# Substitutions in a minibinder against a treble clef zinc finger protein

Target, a treble clef zinc finger domain-containing protein from the Bacillus cereus group: MNIIKQQETICTSSLSLLLMWVTDLATLMPELSTQWHPTKNLNLSPSQIKKSSNKKVWWLCDKGHEWKTSVGARTGKNGTGCPYCSGQRVAVGENDLATLNPYLAKEWHPYKNGDLTPNDVTKGSHIKVWWVCKIGHEWESRIANRNNGNGCPHCRKAKLNK

Starting minibinder, 89 residues: DMKTELETMIEASKILIKENTEEIKILKKKIEAVKKDKKLSEKIRKIQIWQKKMHIQFPKTFISKLKIMIKILKIMLKTYKILQKIQNQ

Here is the predicted structure of the unmutated complex.
């Protein structure tokens, strides 16, 4: 092998190593990397990890929510954001039904909803739950429908008969 | 060819250093704006300042890596030019 081809092989190998060295998460996705938790990831930093890594790490959003998920879950095709800001996870006292619509939460059925409470759901939830109105009528309706203003069907029926 | 590839990578790296140097200046201005933002709670202000200070470290680290990479690329280019000169004699 002549000396020029040998040097080109060395250069190609060296270029590959250099490119791998500069393709860390902090370089490729600096905005995402600002959500790296400052204290819960010990000595690991976004400059030391690849964007496709399956390693679970702590994140901190600009609203102060903390969660743990893999780097790949944040960077993938359907990459996820803060689960509390998106409403995928309930932050009790922030985005739960009891906090955001306490008058509606008062109509939550006391024993027909099992372990599920107004603190366990967001106001936009599609879950059907049992309600009781001020007169005592009971019915099942989606939380989102109640939050959009749909009330007791039996009270509507009684109004029409008057 | 390899010579052109090495020269192109050196020039691209220099451009990236300039761009990341300007990004650091922009981020420092954003930190000062967050410090003066009276609408933020103290907790949220501290978080945002902290995140922007972390953000500044990313382009600083990248610039440091790029400077090292340029030195390596220049050595590779010099070696290649010397070998071509020897072969043409």
């Amino acid at each position: 092998m002549n000396i020029i081809k040998q040097q080109e092989t060395i250069c190609t190998s060296s270029l590959s190593l250099l490119l791998m060295w500069v393709t860390d998460l902090a370089t490729l996705m600096p905005e995402l990397s600002t959500q790296w938790h400052p204290t819960k990831n010990l000595n690991l930093s976004p400059s030391q990890i690849k964007k496709s890594s399956n390693k679970k790490v702590w994140w901190l959003c600009d609203k102060g929510h903390e969660w743990k998920t893999s780097v790949g879950a944040r960077t993938g095709k359907n990459g996820t954001g803060c689960p509390y800001c998106s409403g995928q996870r309930v932050a009790v006292g922030e985005n739960d039904l009891a906090t955001l619509n306490p008058y509606l939460a008062k109509e939550w059925h006391p024993y027909k909803n099992g372990d599920l409470t107004p603190n366990d759901v967001t106001k936009g939830s599609h879950i059907k739950v049992w309600w009781v109105c001020k007169i005592g009528h009971e019915w099942e309706s989606r939380i989102a429908n109640r939050n959009n203003g749909n009330g007791c069907p039996h009270c509507r029926k009684a109004k029409l008969n008057k | 060819d390899m010579k052109t590839e090495l020269e192109t990578m050196i020039e691209a790296s220099k451009i990236l250093i300039k761009e990341n140097t300007e990004e650091i200046k922009i981020l420092k201005k954003k930190i000062e704006a967050v410090k003066k933002d009276k609408k933020l709670s103290e907790k949220i202000r501290k978080i945002q300042i902290w995140q922007k200070k972390m953000h500044i470290q990313f382009p600083k680290t990248f610039i440091s890596k790029l400077k090292i990479m340029i030195k390596i690329l220049k050595i590779m280019l010099k070696t290649y030019k010397i070998l071509q000169k020897i072969q043409n004699q």

The site includes a hydrophobic stretch of the target (Cys11, Leu15, Leu18, Trp21), a patch around Pro30 and Thr34, and a loop carrying Asp62 and Lys63. The binder's long second helix spans all three, while its first helix adds packing around target Leu15.

Structures and binding outcomes here are all computed predictions, not measurements. Each variant is built on and compared with the current lead, initially the starting design.

## L6I

With L6I, would the modelled binder hold the target more firmly?

Prediction: No, about as firmly as before. Binder Leu6 rests against target Leu15. Isoleucine loses that contact, but binder Glu5 picks it up, which may compensate. Leu6 stays.

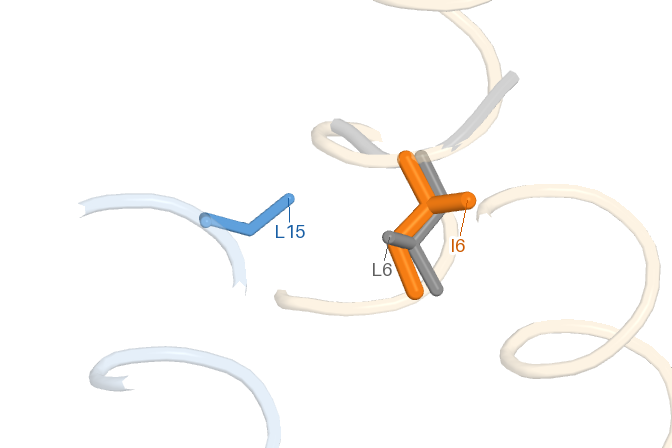
L6I beside target Leu15, with the old side chain gray, the new one orange and target residues blue. These views use one predicted model apiece and draw its polar contacts as dashes; the text goes by what most predictions agree on, which may be fewer bonds.

## I44V/I72K

Does I44V/I72K weaken or strengthen the predicted grip?

Prediction: It weakens it greatly. In the current lead, Ile44 meets target Lys63 and Ile72 meets target Leu18, but the variant cannot be placed reliably. A charge against hydrophobic Leu18 is a plausible cause, though neither substitution is tested alone.

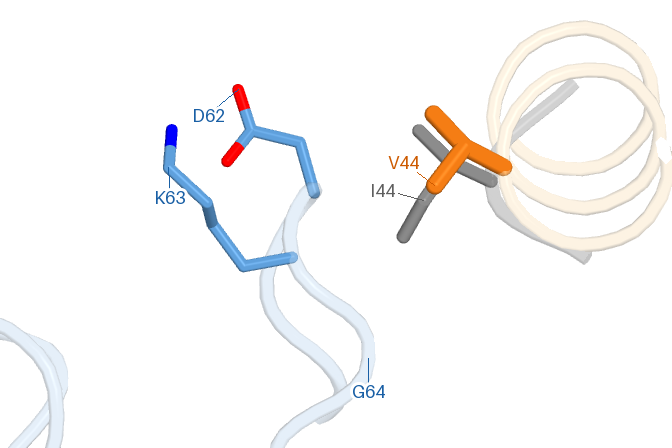
I44V near target Asp62, Lys63 and Gly64, with the variant laid onto the earlier pose.

## T61I

Is predicted binding better after T61I, or not?

Prediction: Better, yes. Threonine and isoleucine at binder position 61 both only graze target Ser47, so the contacts do not explain the gain. T61I is carried forward.

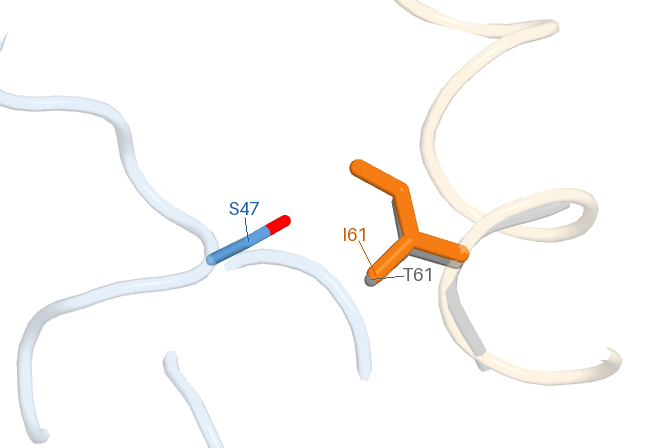
T61I beside target Ser47.

## F62A

How is the F62A variant expected to bind compared with the current lead?

Prediction: More weakly. Alanine still touches target Thr27, as binder Phe62 does, but offers much less surface. The binder's first helix gains contacts while its Ile44, Ile47 and Gln51 lose packing, suggesting that removing the ring changes how the helices settle.

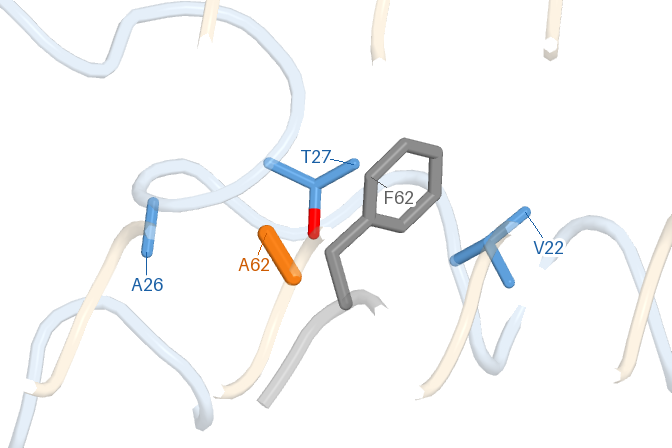
F62A near target Val22, Ala26 and Thr27.

## M2Y/I47V

Would M2Y/I47V make modelled binding worse or better?

Prediction: Far worse. Binder Tyr2 keeps methionine's contacts with target Glu8 and Cys11, and Val47 keeps target Leu60 while adding Asp62. Elsewhere, binder Phe58 leaves target Pro30, and binder Tyr80 loses its hydrogen bond to Glu8. The cost may therefore be indirect.

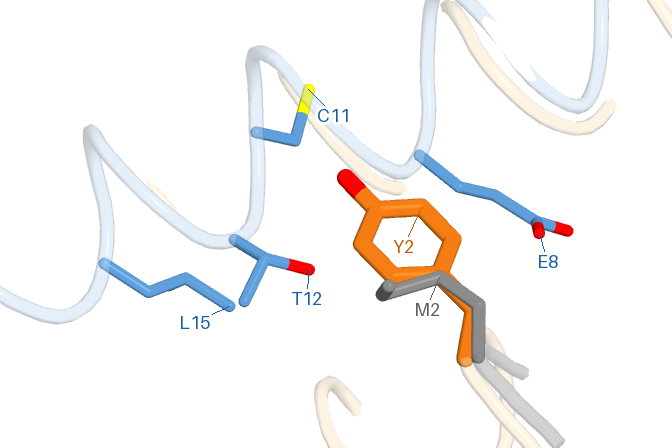
M2Y near target Glu8, Cys11, Thr12 and Leu15.

## I44V/P59V/T79E

With I44V/P59V/T79E, would the modelled binder hold on more firmly?

Prediction: Yes, more firmly. Binder Val44 retains target Lys63, position 59 still has no stable partner, and position 79 still only brushes target Gln7. Binder Ile47 moves from target Leu60 to Asp62, and binder Phe62 adds target Val22.

Proline disrupts backbone hydrogen bonding in helices, so replacing it may help, but its effect is not isolated. All three substitutions are carried forward.

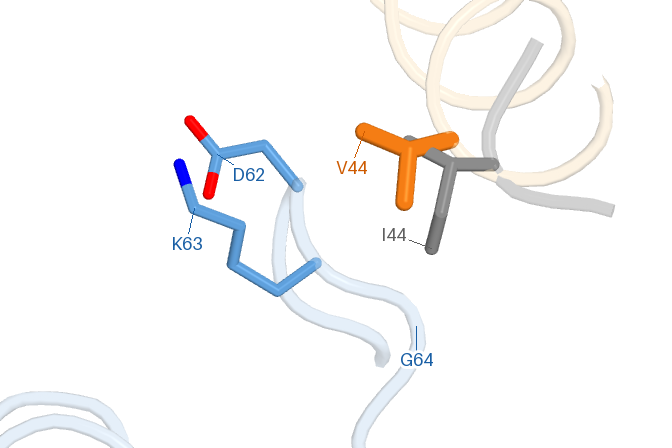
I44V near target Asp62, Lys63 and Gly64.

## V44F

Does V44F weaken or strengthen the predicted grip?

Prediction: It weakens it greatly. Phenylalanine touches target Lys63 as valine does, but binder Gln48 loses its packing and backbone hydrogen bond with target Asp62, and binder Phe58 loses target Pro30. The ring may be too bulky to let the helix sit close to this loop.

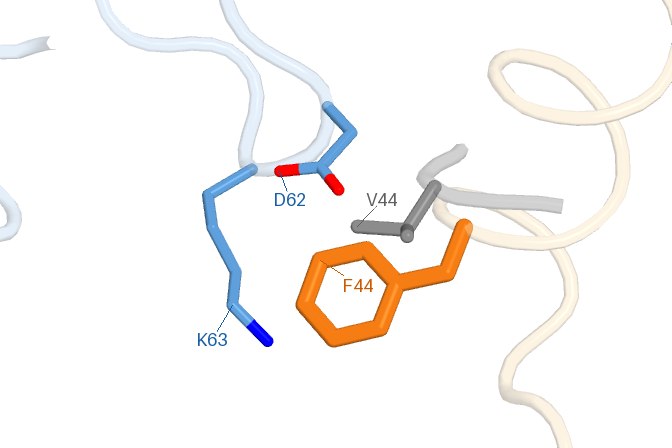
V44F beside target Asp62 and Lys63.

## M69V

Is predicted binding better after M69V, or not?

Prediction: Not better; essentially unchanged. Binder Val69 keeps methionine's contact with target Leu18 and adds Trp21, while binder Phe62 loses target Val22. A shorter hydrophobic side chain seems adequate, but Met69 stays.

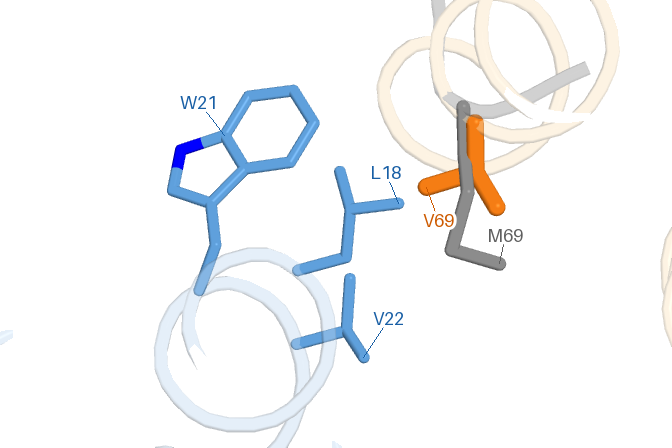
M69V near target Leu18, Trp21 and Val22.

## K65P/M69Y/Y80D

How is the K65P/M69Y/Y80D variant expected to bind compared with the current lead?

Prediction: Far more weakly. Binder Lys65 forms a salt bridge with target Asp24, hydrogen-bonds to the Trp21 backbone and lies against Trp21 and Val22. Proline does none of this and may distort the helix. Binder Asp80 loses tyrosine's hold on target Glu8, whose charge could repel it. The pose shifts, and binder position 69 trades target Leu18 for Leu15. These effects cannot be separated.

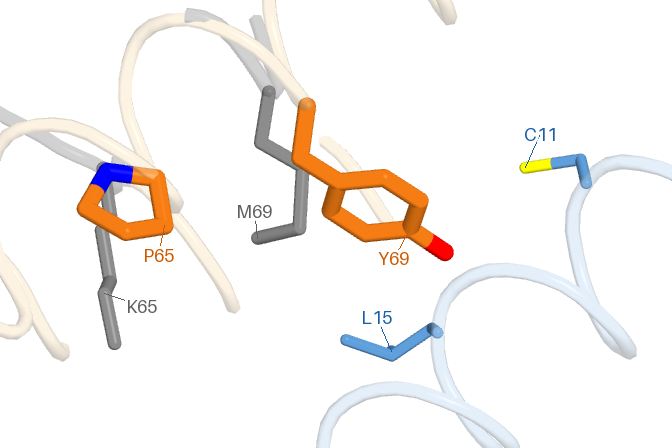
K65P/M69Y with target Cys11 and Leu15, the old binder laid onto the new pose.

## V44I/V59D/Q87K

Would V44I/V59D/Q87K make modelled binding worse or better?

Prediction: Neither, to any clear degree. Binder positions 44 and 87 keep target Lys63 and Ile4 respectively, and Asp59 only skims target Pro30. Binder Tyr80 loses target Glu8, hinting that their hydrogen bond is dispensable. The current lead stands.

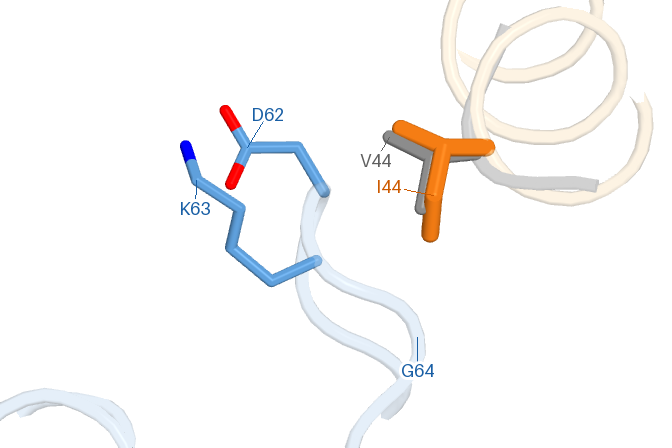
V44I near target Asp62, Lys63 and Gly64.

## Q51A/Q87I

With Q51A/Q87I, would the modelled binder hold on more firmly?

Prediction: No, far less firmly. Binder Gln51 lies against target Thr34 and hydrogen-bonds to the Leu60 backbone. Alanine cannot make that bond and scarcely reaches Thr34, and binder Gln48 and Tyr80 lose hydrogen bonds too. Since binder Ile87 retains target Ile4, Q51A is the likelier cause, though unproven.

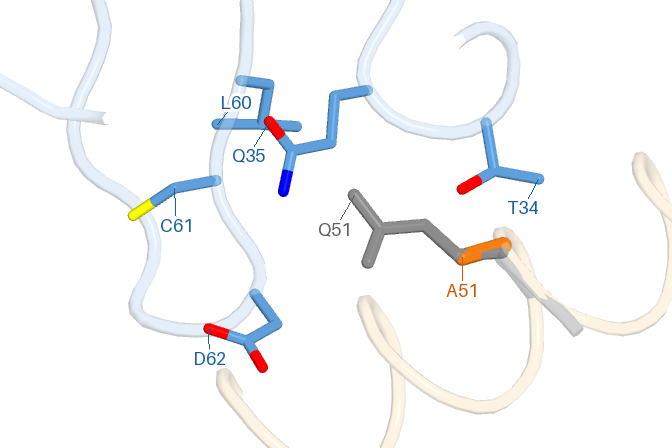
Q51A near target Thr34, Gln35, Leu60 and Asp62.

## I72L

Does I72L weaken or strengthen the predicted grip?

Prediction: Neither; it is essentially unchanged. Leucine touches target Leu18 more lightly than binder Ile72 does, so close packing here appears optional, at least with a hydrophobic replacement. Ile72 stays.

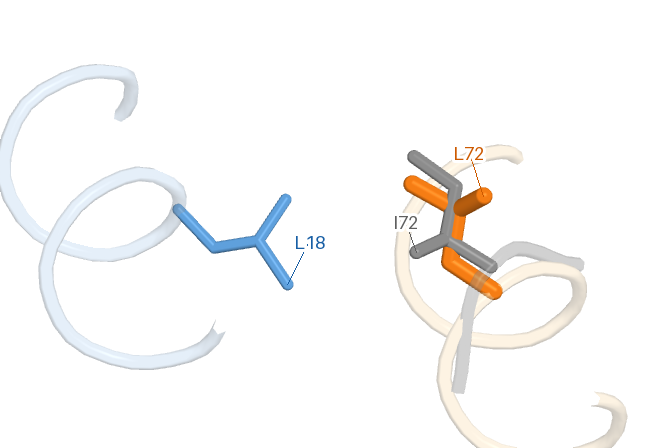
I72L beside target Leu18.

## F62L

Is predicted binding better after F62L, or not?

Prediction: Not better; about the same. Binder Leu62 keeps target Thr27 but loses Val22. Possibly in compensation, binder Val59 reaches target Pro30 and binder Lys65 hydrogen-bonds to Thr27. The substitution is not kept.

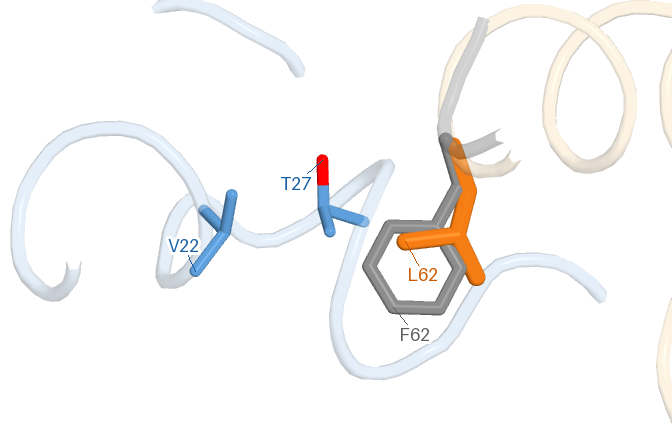
F62L beside target Val22 and Thr27.

## F62A/Y80F

How is the F62A/Y80F variant expected to bind compared with the current lead?

Prediction: More tightly. Binder Phe80 gives up tyrosine's hydrogen bond to target Glu8 but packs more broadly, across Gln7, Glu8 and Cys11. Binder Ala62 loses target Val22 and most of its contact with Thr27, while binder Leu6, Val59 and Lys65 gain target Cys11, Pro30 and Thr27 respectively.

F62A alone is unfavorable on an earlier lead, which points toward Y80F, but the background has changed and neither can take sole credit. Both are carried forward.

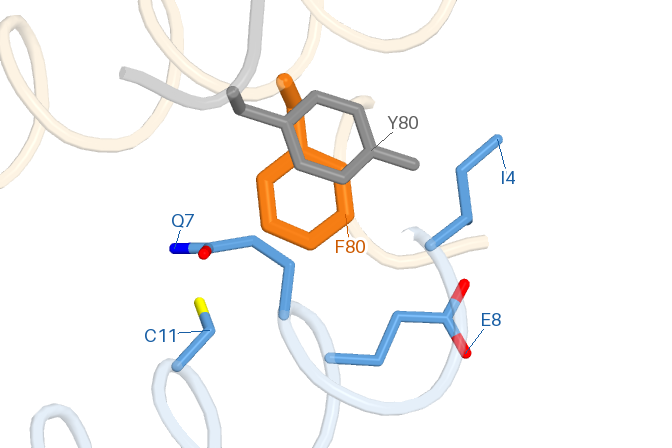
Y80F near target Ile4, Gln7, Glu8 and Cys11.

## I47E/Q51K/L73A

Would I47E/Q51K/L73A make modelled binding worse or better?

Prediction: Far worse. Binder Glu47 loses isoleucine's contact with target Asp62, perhaps through repulsion. Binder Lys51 forms a salt bridge with Asp62 but forfeits glutamine's hydrogen bonds to the target backbone at Thr34 and Leu60. Binder Ala73 loses light contact with target Leu15 and Leu18, and binder Val44 and Gln48 release the loop. The salt bridge apparently cannot cover these losses.

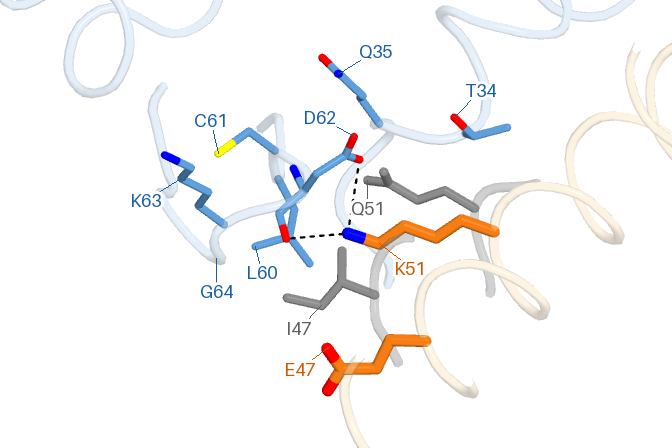
I47E/Q51K near target Thr34, Leu60, Asp62 and Lys63.

## M2Q/F58I/K65F

With M2Q/F58I/K65F, would the modelled binder hold on more firmly?

Prediction: No, far less firmly, and no dependable pose emerges. In the current lead, Met2 touches target Glu8 and Cys11, and Phe58 nestles among target Ala26, Pro30, Ser33, Thr34 and Pro46. Isoleucine may underfill that patch, and binder Phe65 cannot reproduce lysine's polar bonds. Any of the three could contribute.

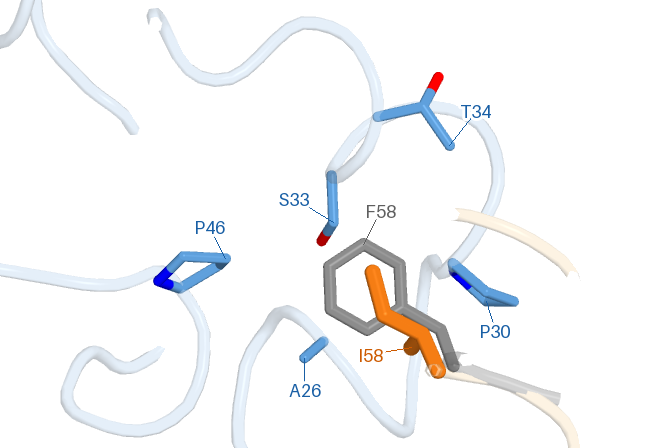
F58I among target Ala26, Pro30, Ser33, Thr34 and Pro46, with the variant laid onto the earlier pose.

## L6Y/V44L/W50L

Does L6Y/V44L/W50L weaken or strengthen the predicted grip?

Prediction: It weakens it. Binder Tyr6 keeps target Cys11 but loses Leu15, while binder Leu44 and Leu50 retain target Lys63 and Pro38 respectively. Packing against target Asp62 disappears, as does binder Gln51's hydrogen bond to target Thr34. Altered side-chain shapes may unsettle this region, though no single cause is isolated.

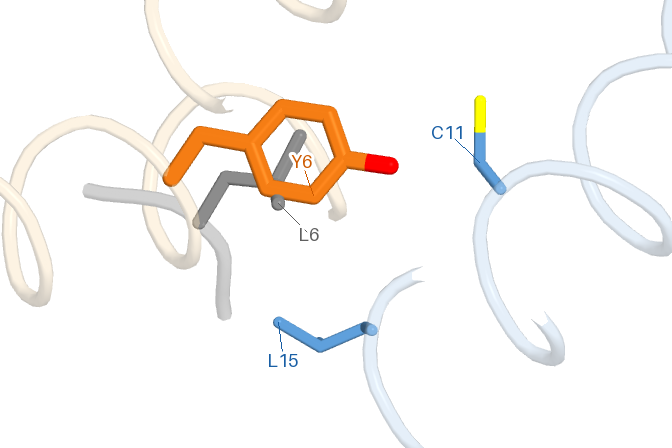
L6Y beside target Cys11 and Leu15.

## The resulting design

The best design carries I44V/P59V/T61I/F62A/T79E/Y80F. It has a confidently modelled interface and is predicted to bind far better than the start.

Final sequence: DMKTELETMIEASKILIKENTEEIKILKKKIEAVKKDKKLSEKVRKIQIWQKKMHIQFVKIAISKLKIMIKILKIMLKEFKILQKIQNQ

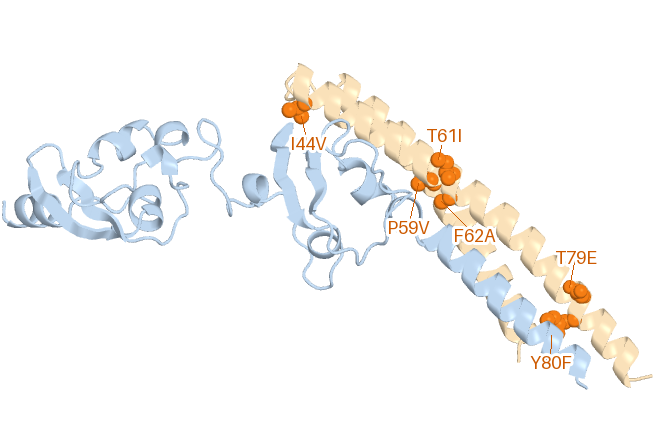
The final complex, with the target pale blue, the binder pale orange and substituted side chains as orange spheres.

## What this target wants

The predictions favor a long helix combining hydrophobic packing with well-placed polar groups. Its apparent anchors are Gln51, whose amide bonds to the target backbone; aromatic Phe58, beside target Pro30; and positively charged Lys65, paired with target Asp24. Evidence for each comes from contacts and combined substitutions.

Along the target's Cys11 to Trp21 stretch, the models favor hydrophobic binder residues at 6, 69, 72, 76 and 80, with some freedom of shape at 6, 69 and 72. Valine or isoleucine suits binder position 44, isoleucine is preferred over threonine at 61, and position 62 can be small in the right background.

The predictions argue against a bulky ring at binder position 44 and, less directly, against replacing the anchors, adding proline within the helix, or placing charges at 47, 72 or 80.